# Changing an antibody Fv against a DUF3106 protein

Target, a DUF3106 domain-containing protein from Alteromonadales: MKIRFAFLSLFIVVRGAVAASELGPPEGVSEEDWKAYLNLKKDRKAMLKKRFENELRIAPPLPPWKKHPDHQSGSMFWRMGVGEEYLTDYFSVYLKYASDDELKAYKLKYPAPRGWQDWYKEN

Starting Fv (heavy chain H: and light chain L:, each numbered sequentially): VH: EVQLQESGPGLVQPSQSLSITCTVSGFFFDYHSPHWVRQSPGKGLEWLGVIFTYHRPQYNAAFISRLSISKDNSKSQVFFKMNSLQTNDTAIYFCVRTDRENFIMEYWGQGTLVTVSA VL: DVLMTQTPLSLPVSLGDQASISCRSSQTLVDSDGDNYLEWYLQKPGQSPKLLIYKVSNRFSGVPDRFSGSGSGTDFTLKISRVEAADLGVYYCFQISYESYTFGGGTKLEIK

A model of the two together, with the target as the first chain:
Amino acid sequence: MKIRFAFLSLFIVVRGAVAASELGPPEGVSEEDWKAYLNLKKDRKAMLKKRFENELRIAPPLPPWKKHPDHQSGSMFWRMGVGEEYLTDYFSVYLKYASDDELKAYKLKYPAPRGWQDWYKEN
Amino acid sequence: EVQLQESGPGLVQPSQSLSITCTVSGFFFDYHSPHWVRQSPGKGLEWLGVIFTYHRPQYNAAFISRLSISKDNSKSQVFFKMNSLQTNDTAIYFCVRTDRENFIMEYWGQGTLVTVSA
Amino acid sequence: DVLMTQTPLSLPVSLGDQASISCRSSQTLVDSDGDNYLEWYLQKPGQSPKLLIYKVSNRFSGVPDRFSGSGSGTDFTLKISRVEAADLGVYYCFQISYESYTFGGGTKLEIK
């Protein structure tokens, strides 16, 4: 799949915001490449939801401060690479899809230390 | 290529809140961490904050009490809100996209001027 | 917060000269991984800032090799071996080693 970047017009619409996917491909990007990109996003979202259902619900992930205790919140470790991936693909996914009861039990088992407490707030 | 375009109110009165929407064109919005930066004649460039790919913001300590940054991946939009504006908050406000590999501010919007005046 | 102090504030040069810009941080920029997360940006008149250097000495894609960065800890230098007209503008150092990222005050590179 070849993906080229192109300039795209502003999305501001008086009636409300319009998602980039609703405007069609950016200039210089083929319809085929744009559709492949949108399918990739859809497939990733579905894959993460399956990860929750088939893996993380059954065996909840260790929170970041247990999984990588030698890396403080806000350090470069969490901003890119494997640390970022753990936050996006595991920890955030569990917090997003777990039921209220599951989250209550999880938060009780894994109290958040300083630096991580905001992760347990719903925002 | 990648374009970022800020949409803000232009003129704001003291003590009011500022809201700016950044619309990002191109691929891979979900995989990048947008920043907000402002520039004023008296203070030069000031980094205000970032919203990470996992939907958590990090703020400049001087602004944390009055700043909120969020994003909507489905709309490819980043939202900036700052409360309790004063005249010294008059600045050009930039939306900036990072690269994923090196966490650097690679692409900058043109900026939107916000004037705080009674 | 980490204070970033740039010197000089203004650097007049002739085209073809070497230029050297200093950036000093109030705290070490060495992260726990051993790297210094110090960047250099150039802002030309009427334009948004553009990245030149990241992690002290790595040139960003498309940046000419006449730009070089050096230093560690609290003392950092940007050098331009042969100044061209396209290099004129305001240079900023920027640190991301801490949670609150900070710019230096800027150095204006201008013709004598």

All structures and outcomes here are computed predictions, and no binding was measured.

## Round 1: H:Phe52Ser

H:Phe52 rests against target Arg79. What happens when it becomes serine?

Result: A large predicted loss, so the parent stays. The variant cannot be placed reliably on the target. Serine probably offers too little surface to support the long arginine side chain.

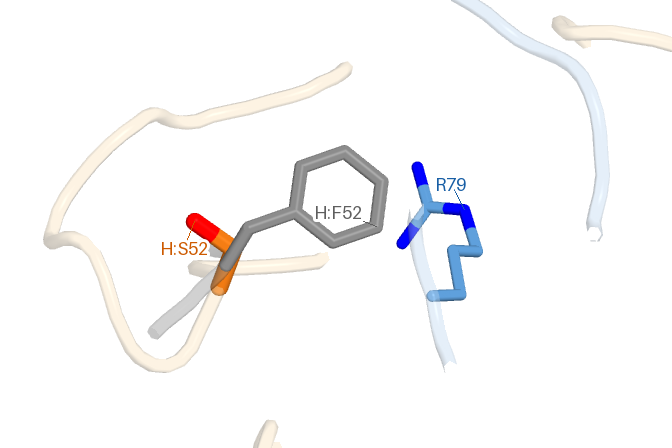
H:Phe52Ser beside target Arg79, with the old side chain gray, the new one orange and the target blue. The close-ups each come from a single predicted structure, whose polar contacts are dashed; the text follows the consensus of the predictions, so the two can differ.

## Round 2: H:Asp30Trp, H:Thr53Ala, H:Arg56Met

H:Asp30 forms a salt bridge with target Lys41, H:Thr53 hydrogen-bonds to target Glu84, and H:Arg56 bonds to the target's Asp118 backbone while touching Trp119. How do three nonpolar replacements fare?

Result: Predicted binding is weaker, and the changes are dropped. No dependable pose emerges. Removing polar partners may explain this, though no single change is isolated.

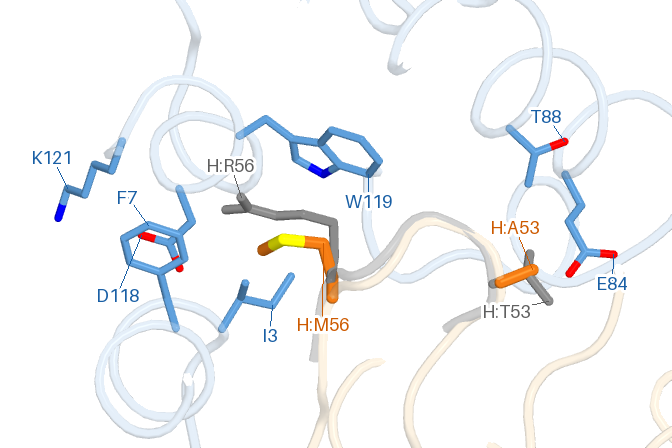
H:Arg56Met and H:Thr53Ala near target Glu84, Asp118 and Trp119.

## Round 3: H:Phe103Asp, L:Tyr37Met, L:Glu99Leu

H:Phe103 lies against target Met76 and Arg79, L:Tyr37 against the same methionine, and L:Glu99 against target Gly74. What does replacing all three do?

Result: The parent stays, as predicted binding is much weaker. The new contacts are uncertain, but losing two aromatic rings probably uncovers target Met76.

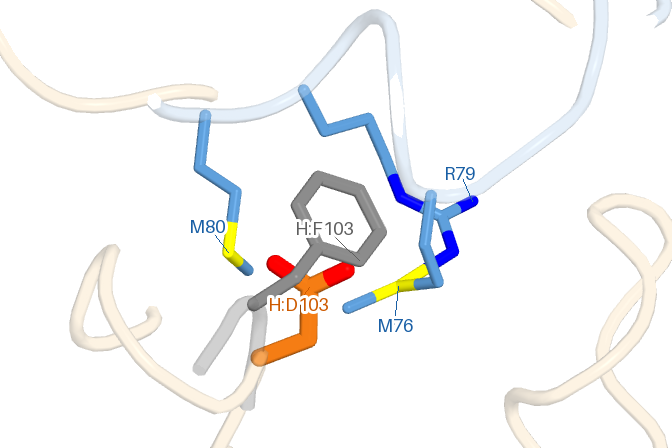
H:Phe103Asp with target Met76, Arg79 and Met80.

## Round 4: L:Tyr37Val, L:Ile96Ser, L:Glu99His

L:Tyr37 and L:Ile96 both touch target Met76, the L:Ile96 backbone bonds to target Arg79, and L:Glu99 meets target Gly74. How do valine, serine and histidine compare?

Result: They bring a large predicted loss and are discarded. The model finds no convincing placement, perhaps because valine and serine leave less hydrophobic surface around the methionine.

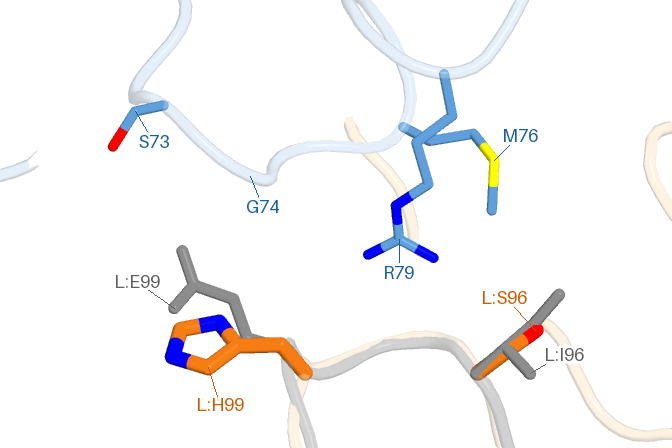
L:Glu99His and L:Ile96Ser overlaid on the parent's pose, near target Gly74, Met76 and Arg79.

## Round 5: H:Thr53Tyr, L:Asp31Leu

H:Thr53 hydrogen-bonds to target Glu84, while L:Asp31 only grazes target Met76. What follows from tyrosine and leucine here?

Result: Predicted binding is much weaker, and the parent stands. With no trustworthy pose, the contacts cannot explain why the pair fares poorly in this setting.

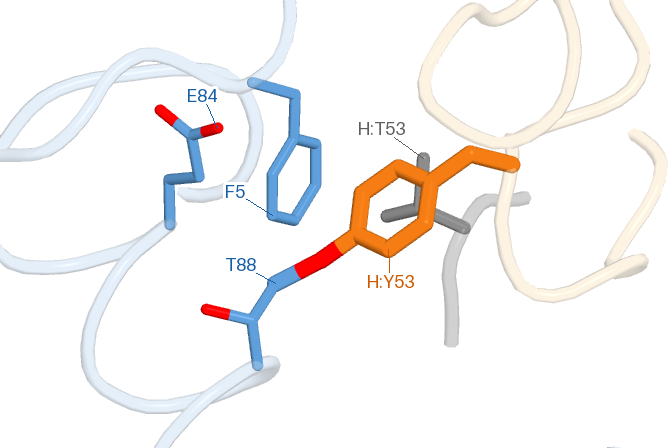
H:Thr53Tyr with target Phe5, Glu84 and Thr88.

## Round 6: H:Thr53Ile, L:Ile96Leu, L:Ser97Leu

H:Thr53 bonds to target Glu84, L:Ile96 contacts target Met76 and Arg79, and L:Ser97 brushes that arginine. How does this aliphatic trio perform?

Result: The predicted loss is large, and nothing is kept. The pose is unresolved. Isoleucine cannot replace the threonine's hydroxyl, but either light-chain change could also be responsible.

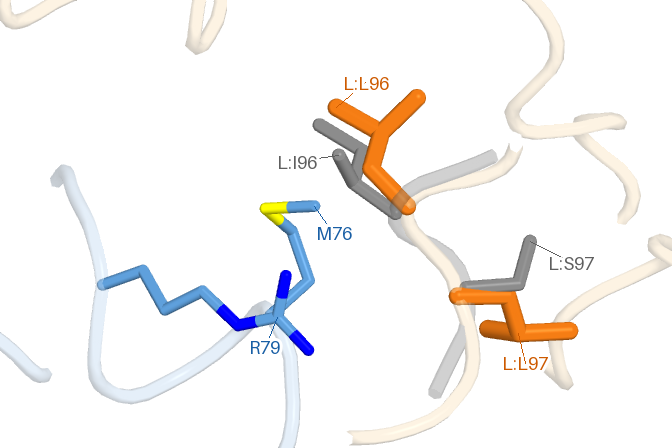
L:Ile96Leu and L:Ser97Leu overlaid on the parent's pose, beside target Met76 and Arg79.

## Round 7: H:Tyr31Met, L:Tyr98Gln

H:Tyr31 leans on target Arg44, and L:Tyr98 just reaches target Arg79. What is the effect of replacing both rings?

Result: A predicted gain makes this the new parent. Neither new residue holds a steady contact. The pose shifts, and target Arg79 trades hydrogen bonds with L:Ile96 and L:Tyr101 for bonds with H:Tyr54 and H:Gln58, so the benefit may be indirect.

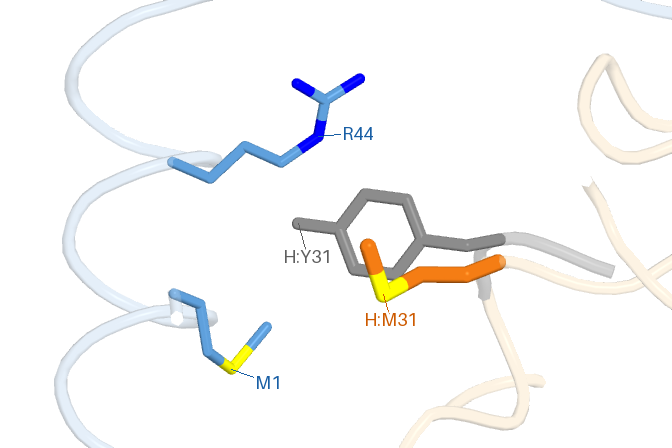
H:Tyr31Met with target Met1 and Arg44.

## Round 8: H:Phe27Ser, H:Tyr54Leu, H:Asn102Asp

H:Phe27 touches target Trp34 and Tyr37. H:Tyr54 bonds to target Arg79 and sits against target Glu84, Leu87, Thr88 and Trp119, while H:Asn102 skims target Met80. What do these changes bring?

Result: Predicted binding is far weaker, so the parent remains. No pose is reliable. Losing two well-engaged aromatic side chains is a plausible cause.

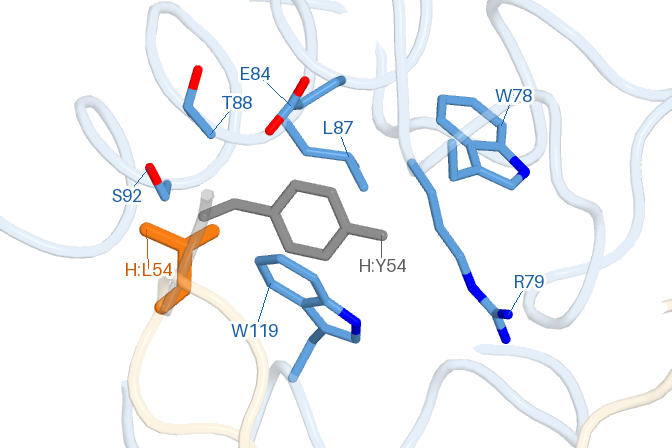
H:Tyr54Leu among target Arg79, Glu84, Leu87, Thr88 and Trp119.

## Round 9: L:Ser97Phe

L:Ser97 now makes only glancing contact with target Gly74. Does phenylalanine make a difference?

Result: Predicted binding is stronger, and the change is kept. L:Phe97 has no steady target contact, but the pose moves and L:Gln98 gains a hydrogen bond to the target's Ser75 backbone. The ring may help by positioning its own loop.

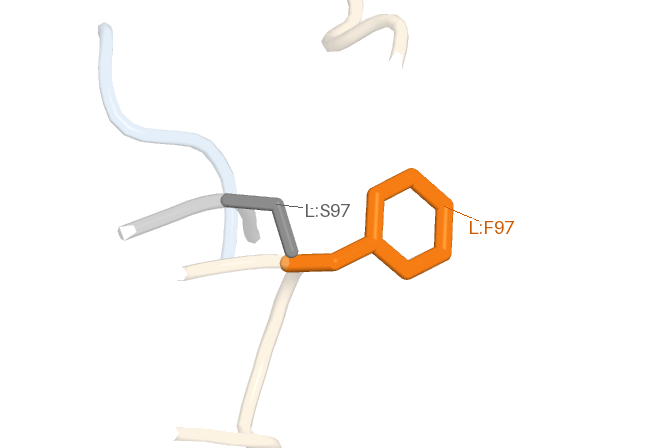
L:Ser97Phe, with no target residue close enough to be drawn.

## Round 10: H:Phe28Ile, H:Pro34Ile, H:Thr53Tyr

H:Phe28 touches target Leu8 and Tyr37, bonding to the latter through its backbone. H:Pro34 has no regular target partner, and H:Thr53 bonds to target Glu84. How does this combination fare?

Result: All three join the parent with a predicted gain. In a shifted pose, H:Ile28 nestles against target Val29, Trp34 and Tyr37, and H:Tyr53 lies against target Glu84. New hydrogen bonds link H:Gly26 to target Glu27 and H:Asp30 to target Tyr37, although H:Tyr54 loses its bond to target Arg79.

Isoleucine plausibly suits that hydrophobic patch, but the credit cannot be divided. H:Thr53Tyr also appears in round 5, so its company seems to matter.

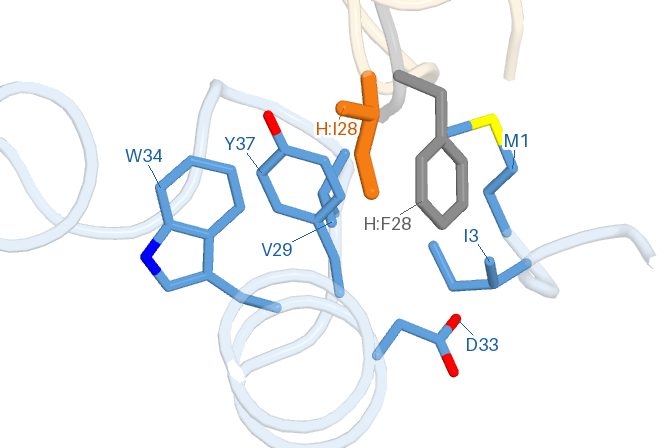
H:Phe28Ile near target Val29, Trp34 and Tyr37, with the earlier binder overlaid on the new pose.

## Round 11: H:Phe29Leu, H:Thr98Asp, L:Asp31Leu

Neither H:Phe29 nor H:Thr98 consistently touches the target, whereas L:Asp31 hydrogen-bonds to the target's Ser75 and Met76 backbone. What happens when all three change?

Result: Predicted binding is about the same, and the parent stays. As the pose shifts, L:Leu31 meets target Met76 and Met80, but L:Ser32 loses its bonds to target His71 and Ser75. New packing may roughly offset the lost polar contacts.

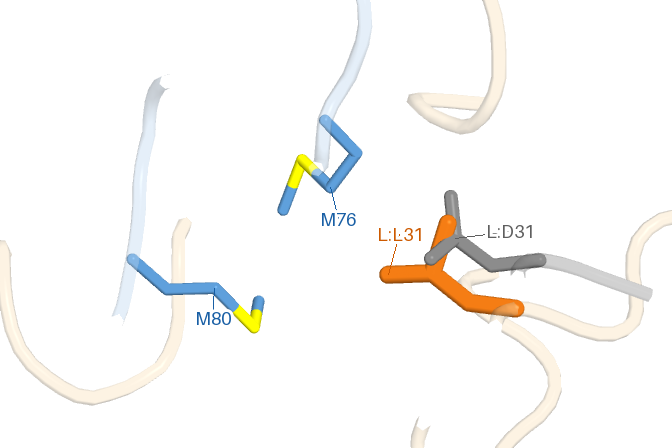
L:Asp31Leu near target Met76 and Met80, with the earlier binder overlaid on the new pose.

## Round 12: H:Thr98Asp, L:Asp31Leu, L:Glu99Thr

H:Thr98 lacks a steady contact, L:Asp31 bonds to target Ser75 and Met76, and L:Glu99 grazes target Ser73. How does this set compare with the parent?

Result: Predicted binding is stronger, and all three carry forward. The pose shifts, H:Asp98 forms a salt bridge with target Arg79, and L:Leu31 covers target Met76, Phe77 and Met80. Backbone hydrogen bonds pair L:Thr99 with target Gly74 and L:Phe97 with target Met76, while L:Ser32 again loses its bonds.

Charge pairing and hydrophobic fit probably both help. The difference from round 11 lies in adding L:Glu99Thr, retaining H:Phe29, or both.

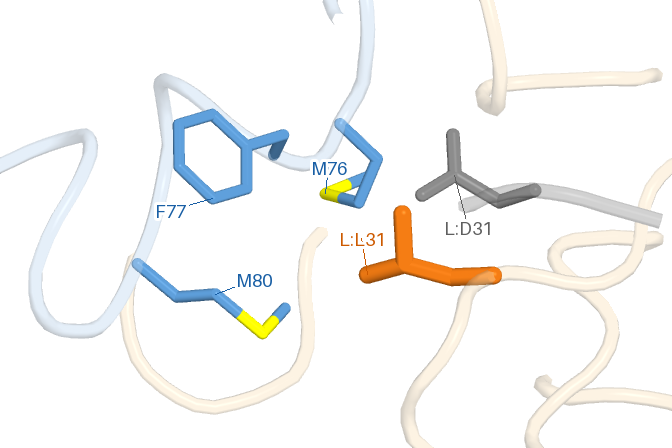
L:Asp31Leu near target Met76, Phe77 and Met80, with the earlier binder overlaid on the new pose.

## Round 13: H:His55Gly, L:Asp35Tyr

H:His55 scarcely reaches target Asn123, and L:Asp35 has no stable target contact. What do glycine and tyrosine do here?

Result: The pair is rejected after a large predicted loss. Neither new residue engages the target steadily, yet L:Leu31 loses contact with target Phe77 and Met80. Direct contacts do not explain the outcome; altered loop shape might.

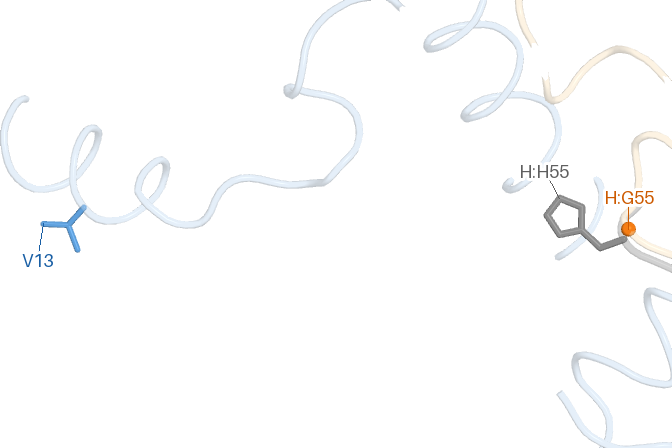
H:His55Gly with target Val13.

## Round 14: H:Phe52Glu, H:Gln58Glu, H:Ile104Ala

H:Phe52 supports target Arg79, H:Gln58 hydrogen-bonds to target Ser73, and H:Ile104 has no lasting target contact. How do two glutamates and an alanine fare?

Result: A predicted loss leaves the parent in place. H:Glu52 forms a salt bridge with target Arg79, but the pose shifts, L:Tyr101 loses its bond to that arginine, and H:Glu58 finds no steady partner. With H:Asp98 already supplying charge, a ring may serve better than another acid, though the other changes could contribute.

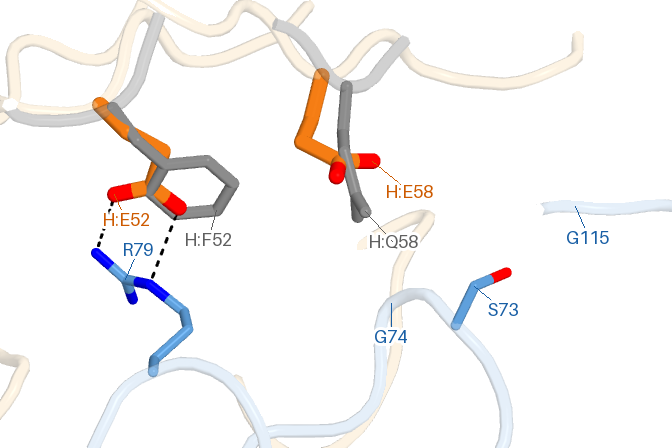
H:Phe52Glu and H:Gln58Glu with target Ser73, Gly74 and Arg79.

## Round 15: L:Tyr37Ser

L:Tyr37 lies against target Met76 and Met80. What does serine do in its place?

Result: Predicted binding is much weaker, so tyrosine stays. L:Ser37 makes no steady contact, the pose moves, and L:Leu31 loses target Phe77. This lone change suggests that the methionines need the broad surface of the ring.

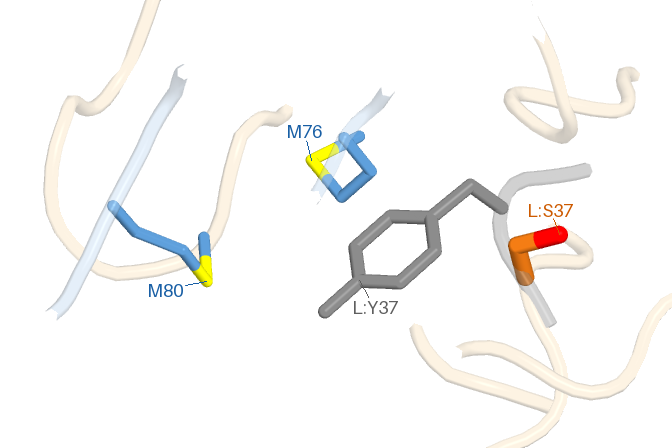
L:Tyr37Ser with target Met76 and Met80.

## The final design

The best design comes from round 12 and combines the changes of rounds 7, 9, 10 and 12. It shows a large predicted gain over the start, with a confidently modelled interface.

Final Fv: VH: EVQLQESGPGLVQPSQSLSITCTVSGFIFDMHSIHWVRQSPGKGLEWLGVIFYYHRPQYNAAFISRLSISKDNSKSQVFFKMNSLQTNDTAIYFCVRDDRENFIMEYWGQGTLVTVSA VL: DVLMTQTPLSLPVSLGDQASISCRSSQTLVLSDGDNYLEWYLQKPGQSPKLLIYKVSNRFSGVPDRFSGSGSGTDFTLKISRVEAADLGVYYCFQIFQTSYTFGGGTKLEIK

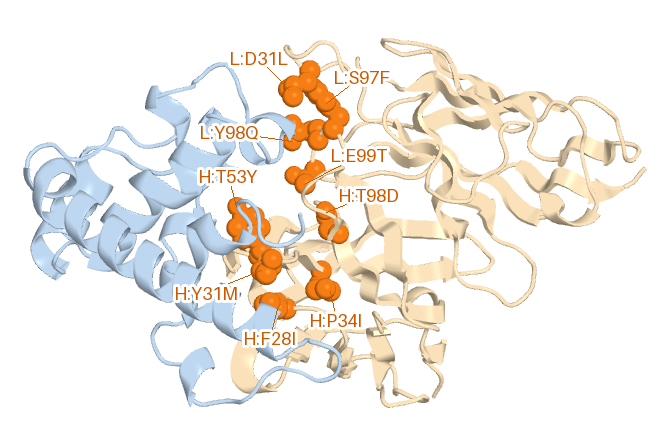
The final complex, with the target pale blue, the binder pale orange and side chains that differ from the start as orange spheres.

## What this target wants from a binder

The predictions favor hydrophobic cover for target Met76, Phe77 and Met80, from rings at L:Tyr37 and H:Phe103 and aliphatic side chains at L:Leu31 and L:Ile96. Nearby, L:Phe97 and L:Thr99 pair with the target's backbone.

Around target Arg79, they favor aromatic packing from H:Phe52 and H:Phe103, an acid at H:Asp98 and a hydrogen bond from L:Tyr101. Target Glu84 takes a positive charge from H:Arg100 and a hydrogen bond from H:Tyr53. Elsewhere, hydrophobic H:Ile28 fits target Val29, Trp34 and Tyr37, aromatic H:Tyr54 covers target Thr88 and Trp119, and H:Arg56 bonds to the target backbone around Asp118.

The predictions argue most clearly against swapping H:Phe52 or L:Tyr37 for a small polar residue such as serine. Combined changes also counsel caution in removing the rings of H:Phe103 and H:Tyr54, adding more acid beside target Arg79, or assuming that loop residues with little target contact are free to vary.